Engineer: The target is a heavy-metal-associated domain-containing protein from Flavobacterium: MIEIFRTNISKTTDARNMVLSLMSLYPTGKITFDLEDCDKVLRVETLRLKPDAIISLMQASGFACEILS

The starting antibody Fv is: VH: QVQLQESGPGLVKPSETLSLTCTVSGGFSLSSRYTWGWIRQPPGKGLEWIGSISLLGSTAYNPSLKSRVTISVDTSKNQFSLKMNSMTAADTAVYYCARYQYYVTDSSRLYVDPHIEYWGQGTLVTVSS VL: QSALTQPPSVSGAPGQRVAISCTGSSANIGAGDFVHWYQQLPRTAPKLLIYGNNKRASGVPDRFSGSQSGTSASLVITGLQPEDEADYFCQSNDHSTDSGVFGTGTKVTVL

Here is the predicted structure of the unmutated complex.
């Protein structure tokens, strides 16, 4: 499954820390951030993807996160 | 430097459960920045990934083994463990514990690169009837 | 099903160049997943050699290099030394099975 999220992450250090947290949730997942994109896109690819868990983790870290369909 | 040491029985009877523990030492502890894994190698054969666990308790398992494998973590003892049910002769192997490192690219487009940075010494488990 | 394919063996004389292929699929290497390489000396645990397709682990000589193209990756050893005689395994993630996948392994023999 692949899901794409709009975020408000603008700093590379914040994106790096969030990727490490998301890897703890999906240890074999493919996770990317594109901070050059105007939507600061987070892309997650894994078989057992739960978008609400990703949104909750991002929000708990102080960042906006919503599905970008 | 990080040291990983496997411990557990070297001999298991068919149909019984293997229980292995990996102890992390060398001045380091379990950390949420890493993923912790188990890999095995039958004698004279290749490497097979068994599974991994994060300190948040998220697990990933080899689909061919998933029904018989449980990986767990005990942060108070600086350990993570492997249980594998219903052992057969085909499960005779050297079992390695491992620490995954994440390399994250440092550009405006970030990618994650999980790879095994440290391997334990390995422990031979023989399944004998 | 999910092993990456490597030649069973390659050989070379000291000082020569050898190359080891690692062939995957569109579900792993072809999906842009990184390829890692591990060296296993006789009767020892594997150790990290190359990560992220082409980055050398700490202490690895520059005669080891890696590359990736399409669904395949390659490890090249130039200036082959007797101590390079070992088994070499590639590894990638496979997103069709949500799992880590090792290559079948290649024995390098120094003649």
């Amino acid at each position: 499954m692949i899901e794409i999220f709009r975020t408000n992450i603008s700093k590379t250090t914040d994106a790096r820390n969030m990727v490490l947290s998301l890897m703890s949730l999906y240890p074999t997942g493919k996770i990317t951030f594109d901070l050059e994109d105007c939507d600061k896109v987070l892309r997650v690819e894994t078989l057992r993807l739960k978008p609400d868990a990703i949104i909750s983790l991002m929000q708990a870290s102080g960042f906006a996160c919503e599905i970008l369909s | 430097q990080v040291q990983l040491q496997e411990s557990g029985p070297g001999l298991v009877k068919p149909s019984e459960t293997l229980s292995l523990t990996c102890t992390v030492s060398g001045g380091f502890s379990l950390s949420s920045r890493y993923t912790w894994g188990w890999i095995r190698q039958p004698p004279g054969k290749g490497l097979e990934w068994i599974g991994s666990i994060s300190l948040l308790g998220s697990t990933a398992y080899n689909p061919s083994l998933k029904s018989r494998v449980t990986i767990s973590v005990d942060t108070s003892k600086n350990q993570f463990s492997l249980k594998m049910n219903s052992m057969t002769a085909a499960d005779t192997a050297v079992y390695y514990c491992a620490r995954y490192q994440y390399y994250v690219t440092d550009s405006s487009r970030l990618y994650v690169d999980p790879h095994i940075e440290y391997w334990g010494q390995g422990t031979l488990v023989t399944v004998s009837s | 099903q999910s092993a990456l394919t490597q030649p069973p063996s390659v050989s070379g004389a000291p000082g020569q160049r050898v190359a080891i292929s690692c062939t995957g699929s569109s579900a792993n290497i072809g999906a842009g997943d990184f390829v890692h390489w591990y060296q296993q000396l006789p009767r020892t645990a594997p150790k990290l050699l190359i990560y992220g397709n082409n980055k050398r682990a700490s202490g690895v000589p520059d005669r080891f290099s890696g590359s990736q193209s399409g669904t395949s990756a390659s490890l090249v050893i130039t200036g082959l030394q007797p101590e390079d005689e070992a088994d070499y395994f590639c590894q990638s993630n496979d997103h069709s099975t949500d799992s880590g996948v090792f290559g079948t392994g290649t024995k390098v023999t120094v003649l």

Where does it sit?

Analyst: Numbering each chain sequentially, heavy CDR-H3 lies between the target helix bearing R16 to M23 and the target strand from K30 to D34. Heavy CDR-H2 meets target S24 to T28, and the light chain reaches target T28 and K30. Every structure and effect here is a computed prediction, with no lab measurement behind it.

Engineer: Might the first step, heavy L110F with light S96T, be expected to bind more poorly?

Analyst: Yes, poorer binding is expected. Heavy L110, in CDR-H3, nestles among target T12, A15, R16, F33 and L35, pairing backbones with F33. Light S96, in CDR-L3, only grazes target L47. The variant cannot be placed reliably, so crowding by the ring is a guess, and neither mutation can be blamed alone.

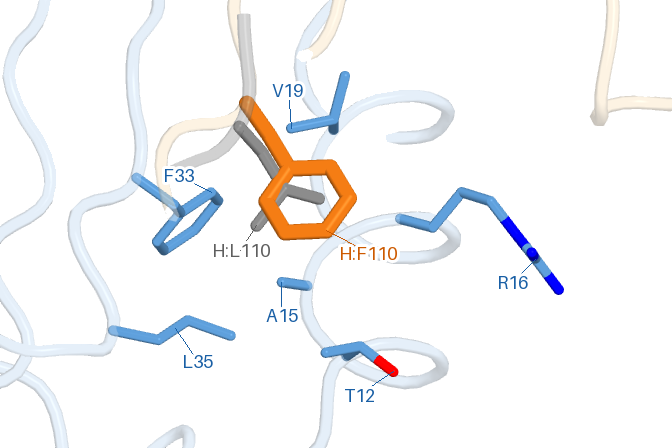
Heavy L110F, with the old side chain gray and the new one orange, among target T12, A15, R16, V19, F33 and L35 in blue. Each close-up shows one of several predicted models, with close polar atoms joined by dashes; only those that persist from model to model count as bonds in the text.

Engineer: With heavy S32Y and L110S, would the starting design lose grip?

Analyst: Yes, its predicted grip loosens greatly. Heavy S32, in CDR-H1, has no lasting contact to lose. Serine at heavy 110 would strip away leucine's hydrophobic packing, a plausible cause, but the mutations come together and the resulting pose is uncertain.

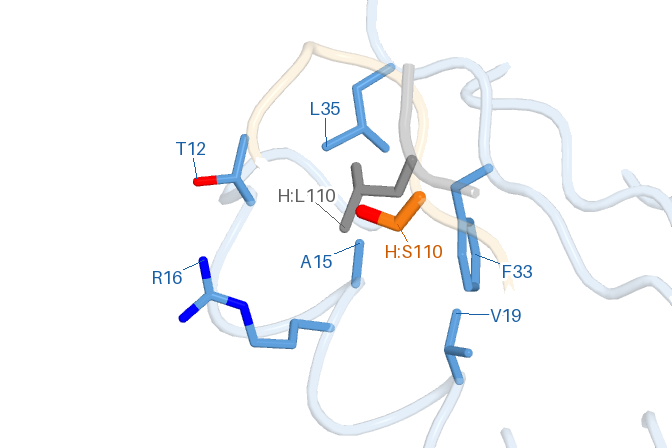
Heavy L110S among target T12, A15, R16, V19, F33 and L35.

Engineer: Does binding get worse or better with heavy S107G?

Analyst: Better, the prediction says, making this the running best. The CDR-H3 serine only brushes target T12, and glycine makes no stable contact. Neighbouring heavy S108 gains a hydrogen bond to target D34, while light D98 loses its backbone bond to target T28 and its packing against L47. Glycine's flexibility may let the loop settle differently.

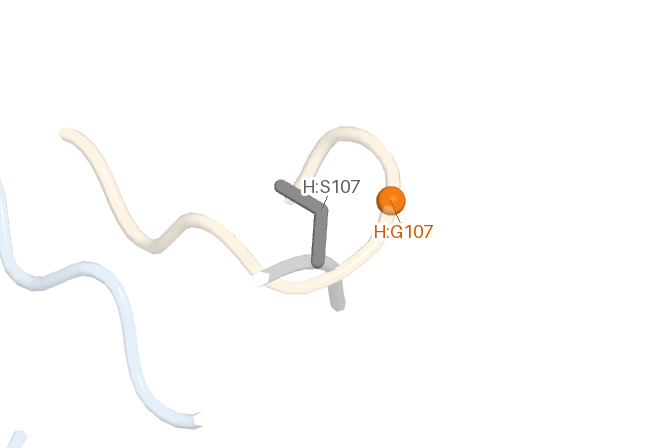
Heavy S107G, with the old binder laid onto the new pose and no target residue close enough to draw.

Engineer: Might adding heavy T35A and L110F weaken binding?

Analyst: Yes, far poorer binding is expected. Heavy 35, in CDR-H1, has no consistent contact either way. In the running best, heavy L110 leans on target R16; phenylalanine instead meets T12, A15 and L35, keeping the backbone bond to F33. Heavy Y102 loses its hydrogen bond to target R16's backbone. The ring may displace the loop, though alanine's share is unknown.

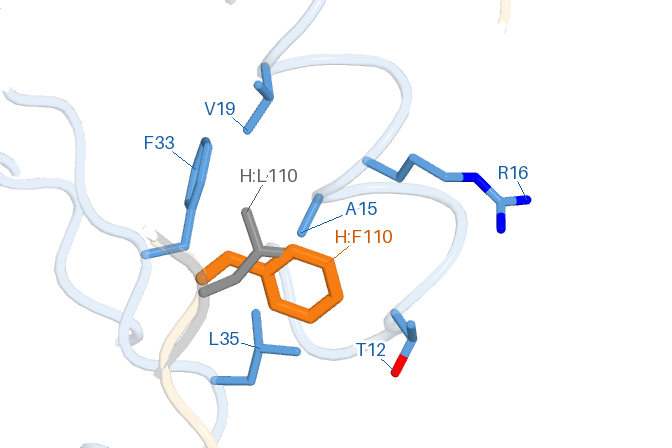
Heavy L110F beside target T12, A15, R16, V19, F33 and L35.

Engineer: If heavy S54Q were made, would it lose grip?

Analyst: No, its modelled grip stays about the same. In the running best, this CDR-H2 serine no longer holds the target. Glutamine just reaches target L20 and M23, while heavy S58 slips off target S24. The mutation is not kept.

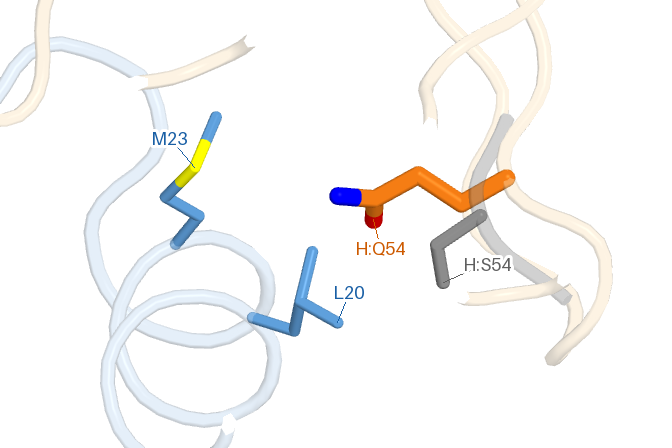
Heavy S54Q near target L20 and M23.

Engineer: Is binding worse or better with heavy A60L and Y103W?

Analyst: Worse, by prediction. Leucine, in CDR-H2, rests against target P27, which alanine scarcely reaches. In CDR-H3, tryptophan still lies against target R16 but lacks tyrosine's hydrogen bond to it. Heavy Y102 also loses its bond to that residue's backbone, and heavy S58 leaves target S24. The lost bonds may outweigh the added packing, but neither mutation is isolated.

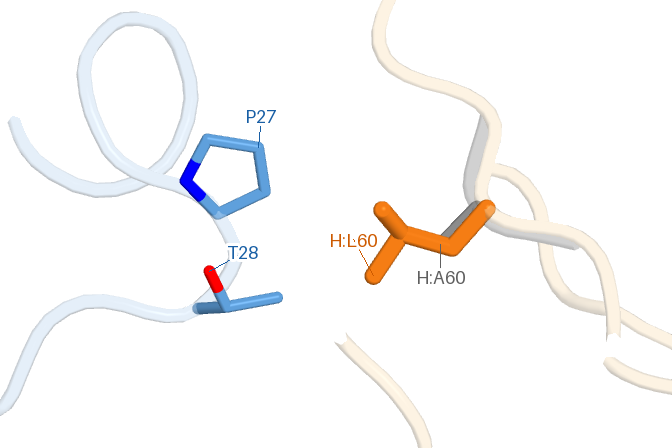
Heavy A60L near target P27 and T28, with the old binder laid onto the new pose.

Engineer: Might light H95R bind more poorly?

Analyst: No, predicted binding is similar, and histidine stays. This CDR-L3 residue hydrogen-bonds to target T28's backbone and lies against K30. Arginine keeps the packing, drops the bond and puts positive charge beside that lysine. Those changes look unfavourable, so the contacts don't explain the tie.

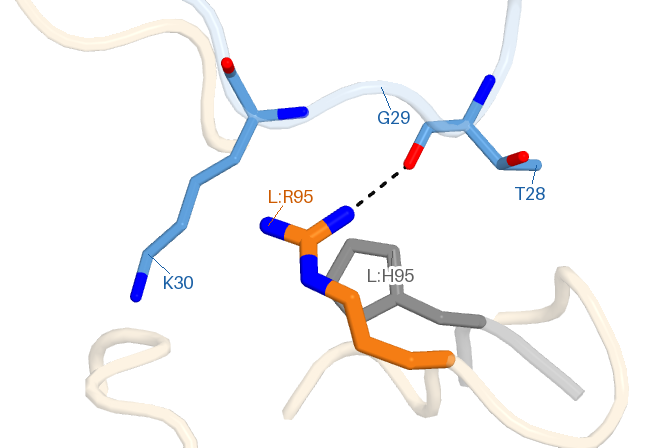
Light H95R beside target T28, G29 and K30.

Engineer: Would heavy Y111H loosen the grip?

Analyst: No, the computed grip is much the same. Both rings rest on target T32 from CDR-H3, and histidine adds a hydrogen bond to it. That bond may merely replace one with water. Tyrosine stays.

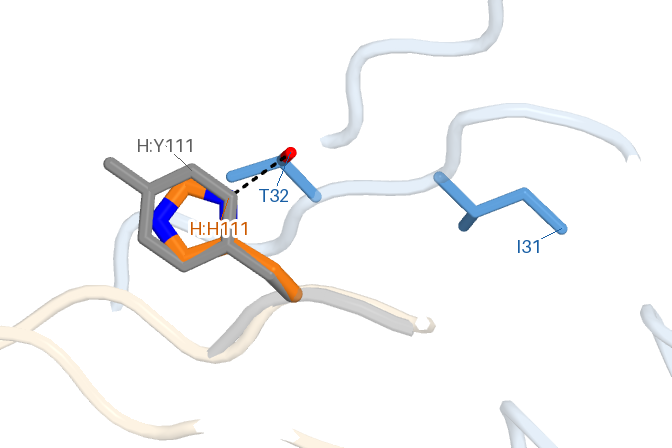
Heavy Y111H beside target I31 and T32.

Engineer: Can you tell me whether heavy R109Y makes binding worse or better?

Analyst: Worse is the prediction. This CDR-H3 arginine forms a salt bridge with target D34. Tyrosine still touches the aspartate and hydrogen-bonds to it, but a neutral partner apparently cannot replace the positive charge.

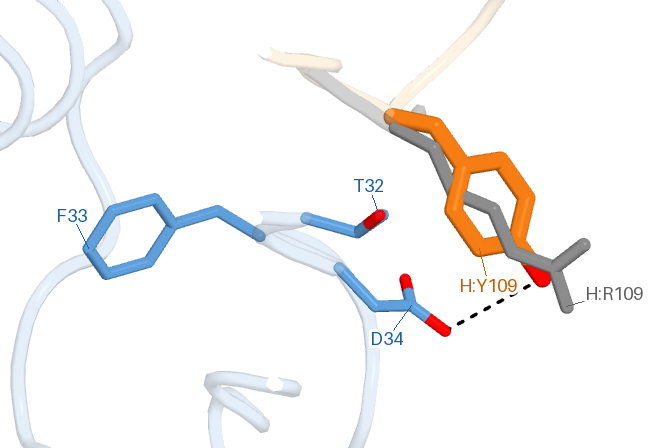
Heavy R109Y beside target T32, F33 and D34.

Engineer: Might heavy L110V be expected to bind more poorly?

Analyst: No, it is predicted to bind better and joins heavy S107G in the running best. Valine keeps the contact with target R16 and the backbone bond to F33, and adds A15. Heavy R109 gains a salt bridge to target E36. Heavy S108 trades its bond to target D34 for packing against L35 and a backbone bond to E36, while heavy S58 leaves target S24. A compact hydrophobic residue may seat the loop better.

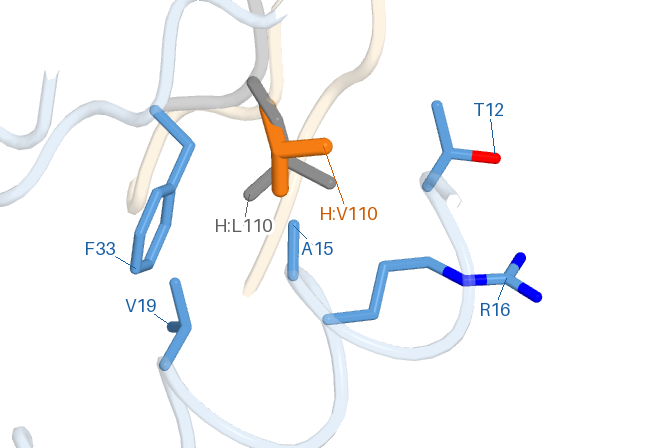
Heavy L110V among target T12, A15, R16, V19 and F33.

Engineer: If heavy Y111W were added, would it lose grip?

Analyst: Yes, the predicted grip loosens sharply. Tryptophan rests on target T32 just as tyrosine does, so the contacts offer no explanation. Since histidine is tolerated, size may be the limit.

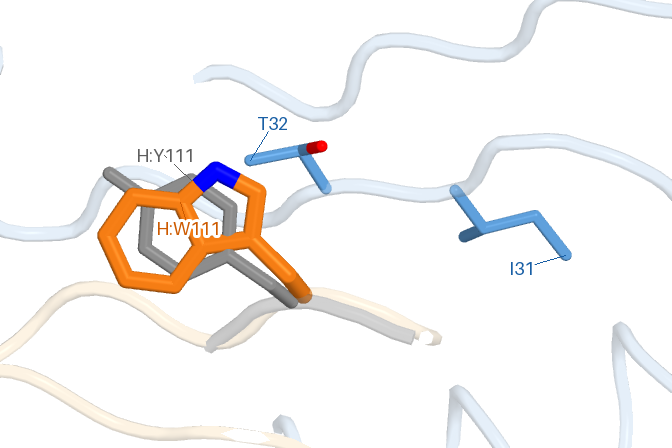
Heavy Y111W beside target I31 and T32.

Engineer: Does binding get worse or better with heavy T35L and R109I?

Analyst: Far worse, as modelled. Isoleucine loses the salt bridges to target D34 and E36 and only skims that stretch. Heavy 35 goes from grazing target M23 to packing against P27. Heavy S54 and S58 gain bonds to the backbone of target S24 and L25, but heavy Y102 and Y103 lose theirs to target R16. Lost charge is a likely contributor, though this step cannot separate the mutations.

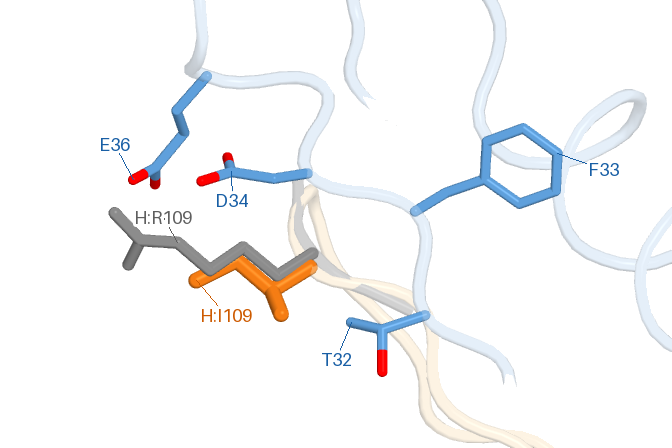
Heavy R109I beside target T32, F33, D34 and E36.

Engineer: Might heavy L55H weaken binding?

Analyst: Yes, much poorer binding is expected. This CDR-H2 leucine has no persistent contact, whereas histidine meets target L20. Heavy R33 also gains that contact, and heavy S58 engages target S24. However, heavy S108 loses its backbone bond to target E36, and heavy R109 its salt bridge there. Gains along the helix may come at CDR-H3's expense.

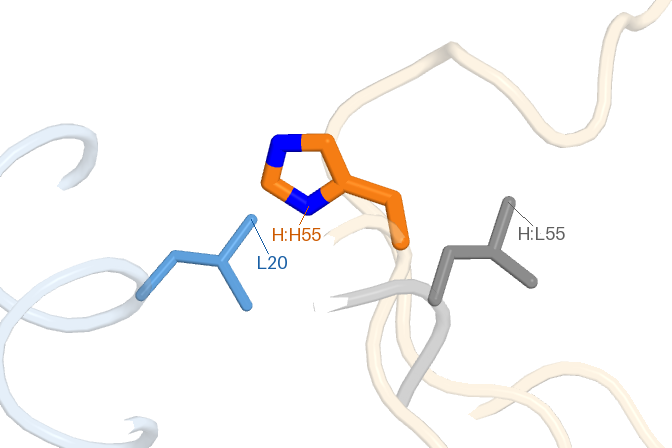
Heavy L55H beside target L20.

Engineer: Would a heavy R109Q variant lose grip?

Analyst: Yes, its computed grip loosens greatly. Glutamine still lies against target D34, but both salt bridges vanish, and heavy S108 bonds to target E36 through its side chain instead of its backbone. With only one mutation, this strengthens the case for positive charge.

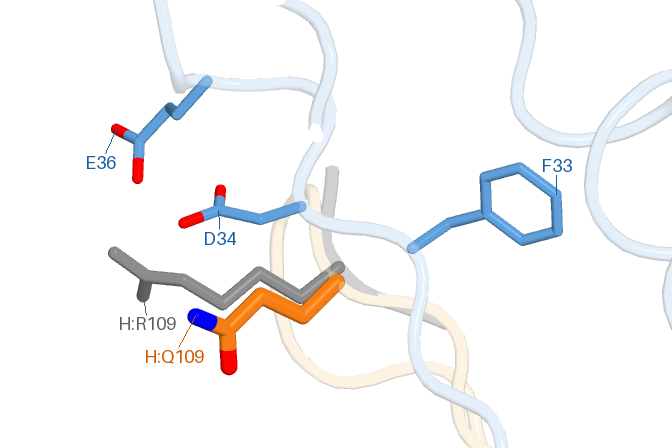
Heavy R109Q beside target F33, D34 and E36.

Engineer: Is binding worse or better with heavy G107V?

Analyst: It is predicted to be far worse. Glycine only brushes target T12 and E36, and the variant has no trustworthy pose to inspect. Since glycine also beats serine, the loop may need a tight turn that branched valine resists.

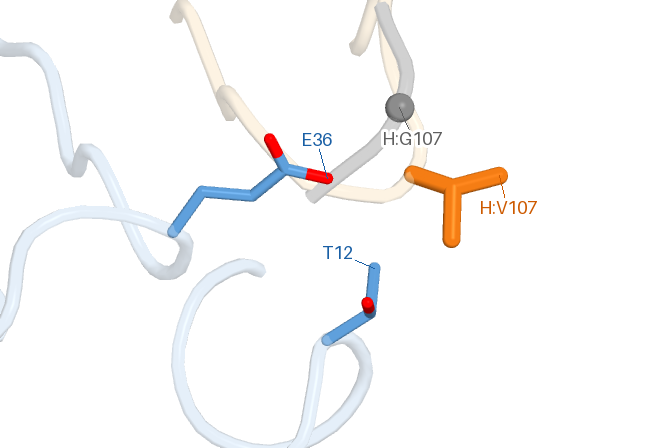
Heavy G107V near target T12 and E36.

Engineer: Might heavy T59M with light G32D bind more poorly?

Analyst: No, better binding is expected, and both are kept. Heavy 59, in CDR-H2, grazes target P27 before and after. Light G32, in CDR-L1, has no regular contact, while aspartate just reaches target K30. Charge attraction may help, but such faint contacts neither explain the gain well nor show which mutation earns it.

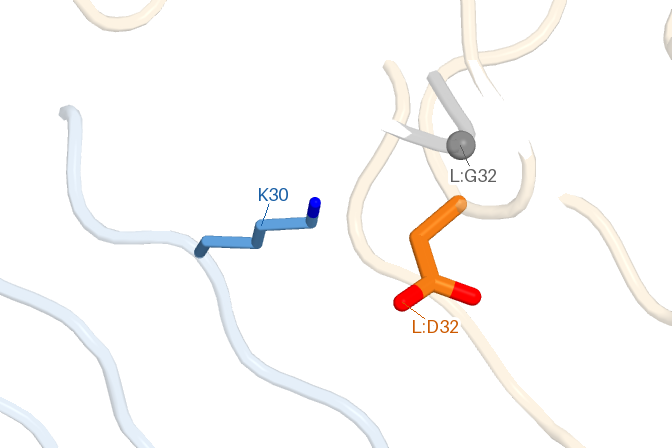
Light G32D near target K30.

Engineer: Which design is best overall?

Analyst: The one carrying heavy T59M, S107G and L110V with light G32D. It is predicted to bind far better than the start, with a confidently modelled interface: VH: QVQLQESGPGLVKPSETLSLTCTVSGGFSLSSRYTWGWIRQPPGKGLEWIGSISLLGSMAYNPSLKSRVTISVDTSKNQFSLKMNSMTAADTAVYYCARYQYYVTDGSRVYVDPHIEYWGQGTLVTVSS VL: QSALTQPPSVSGAPGQRVAISCTGSSANIGADDFVHWYQQLPRTAPKLLIYGNNKRASGVPDRFSGSQSGTSASLVITGLQPEDEADYFCQSNDHSTDSGVFGTGTKVTVL

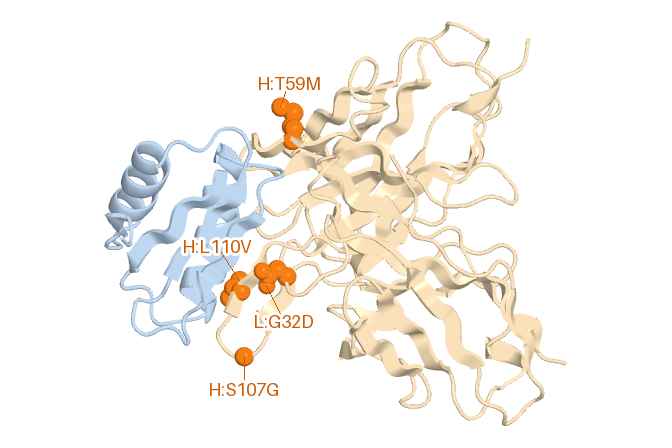
The whole final complex, with the target pale blue, the binder pale orange and side chains that differ from the start as orange spheres.

Engineer: What does this target want from a binder?

Analyst: The predictions favour a CDR-H3 that pairs backbones with the target: heavy S108, V110 and V112 with target L35, F33 and I31. They favour glycine at heavy 107, arginine at 109 facing target D34 and E36, a compact hydrophobic side chain at heavy 110, and tyrosine or histidine at 111. Heavy Y102 and Y103 hydrogen-bond to target R16, while heavy L56, Y102 and V112 cover the helix's hydrophobic face. Light D33 forms a salt bridge with target K30, where more negative charge may help.

They disfavour neutral replacements at heavy 109, valine at 107, tryptophan at 111 and histidine at 55. Phenylalanine and serine at heavy 110 also look poor, though only in paired mutations. Extra contacts elsewhere do not appear to pay when CDR-H3 loses its bonds to target R16 or E36.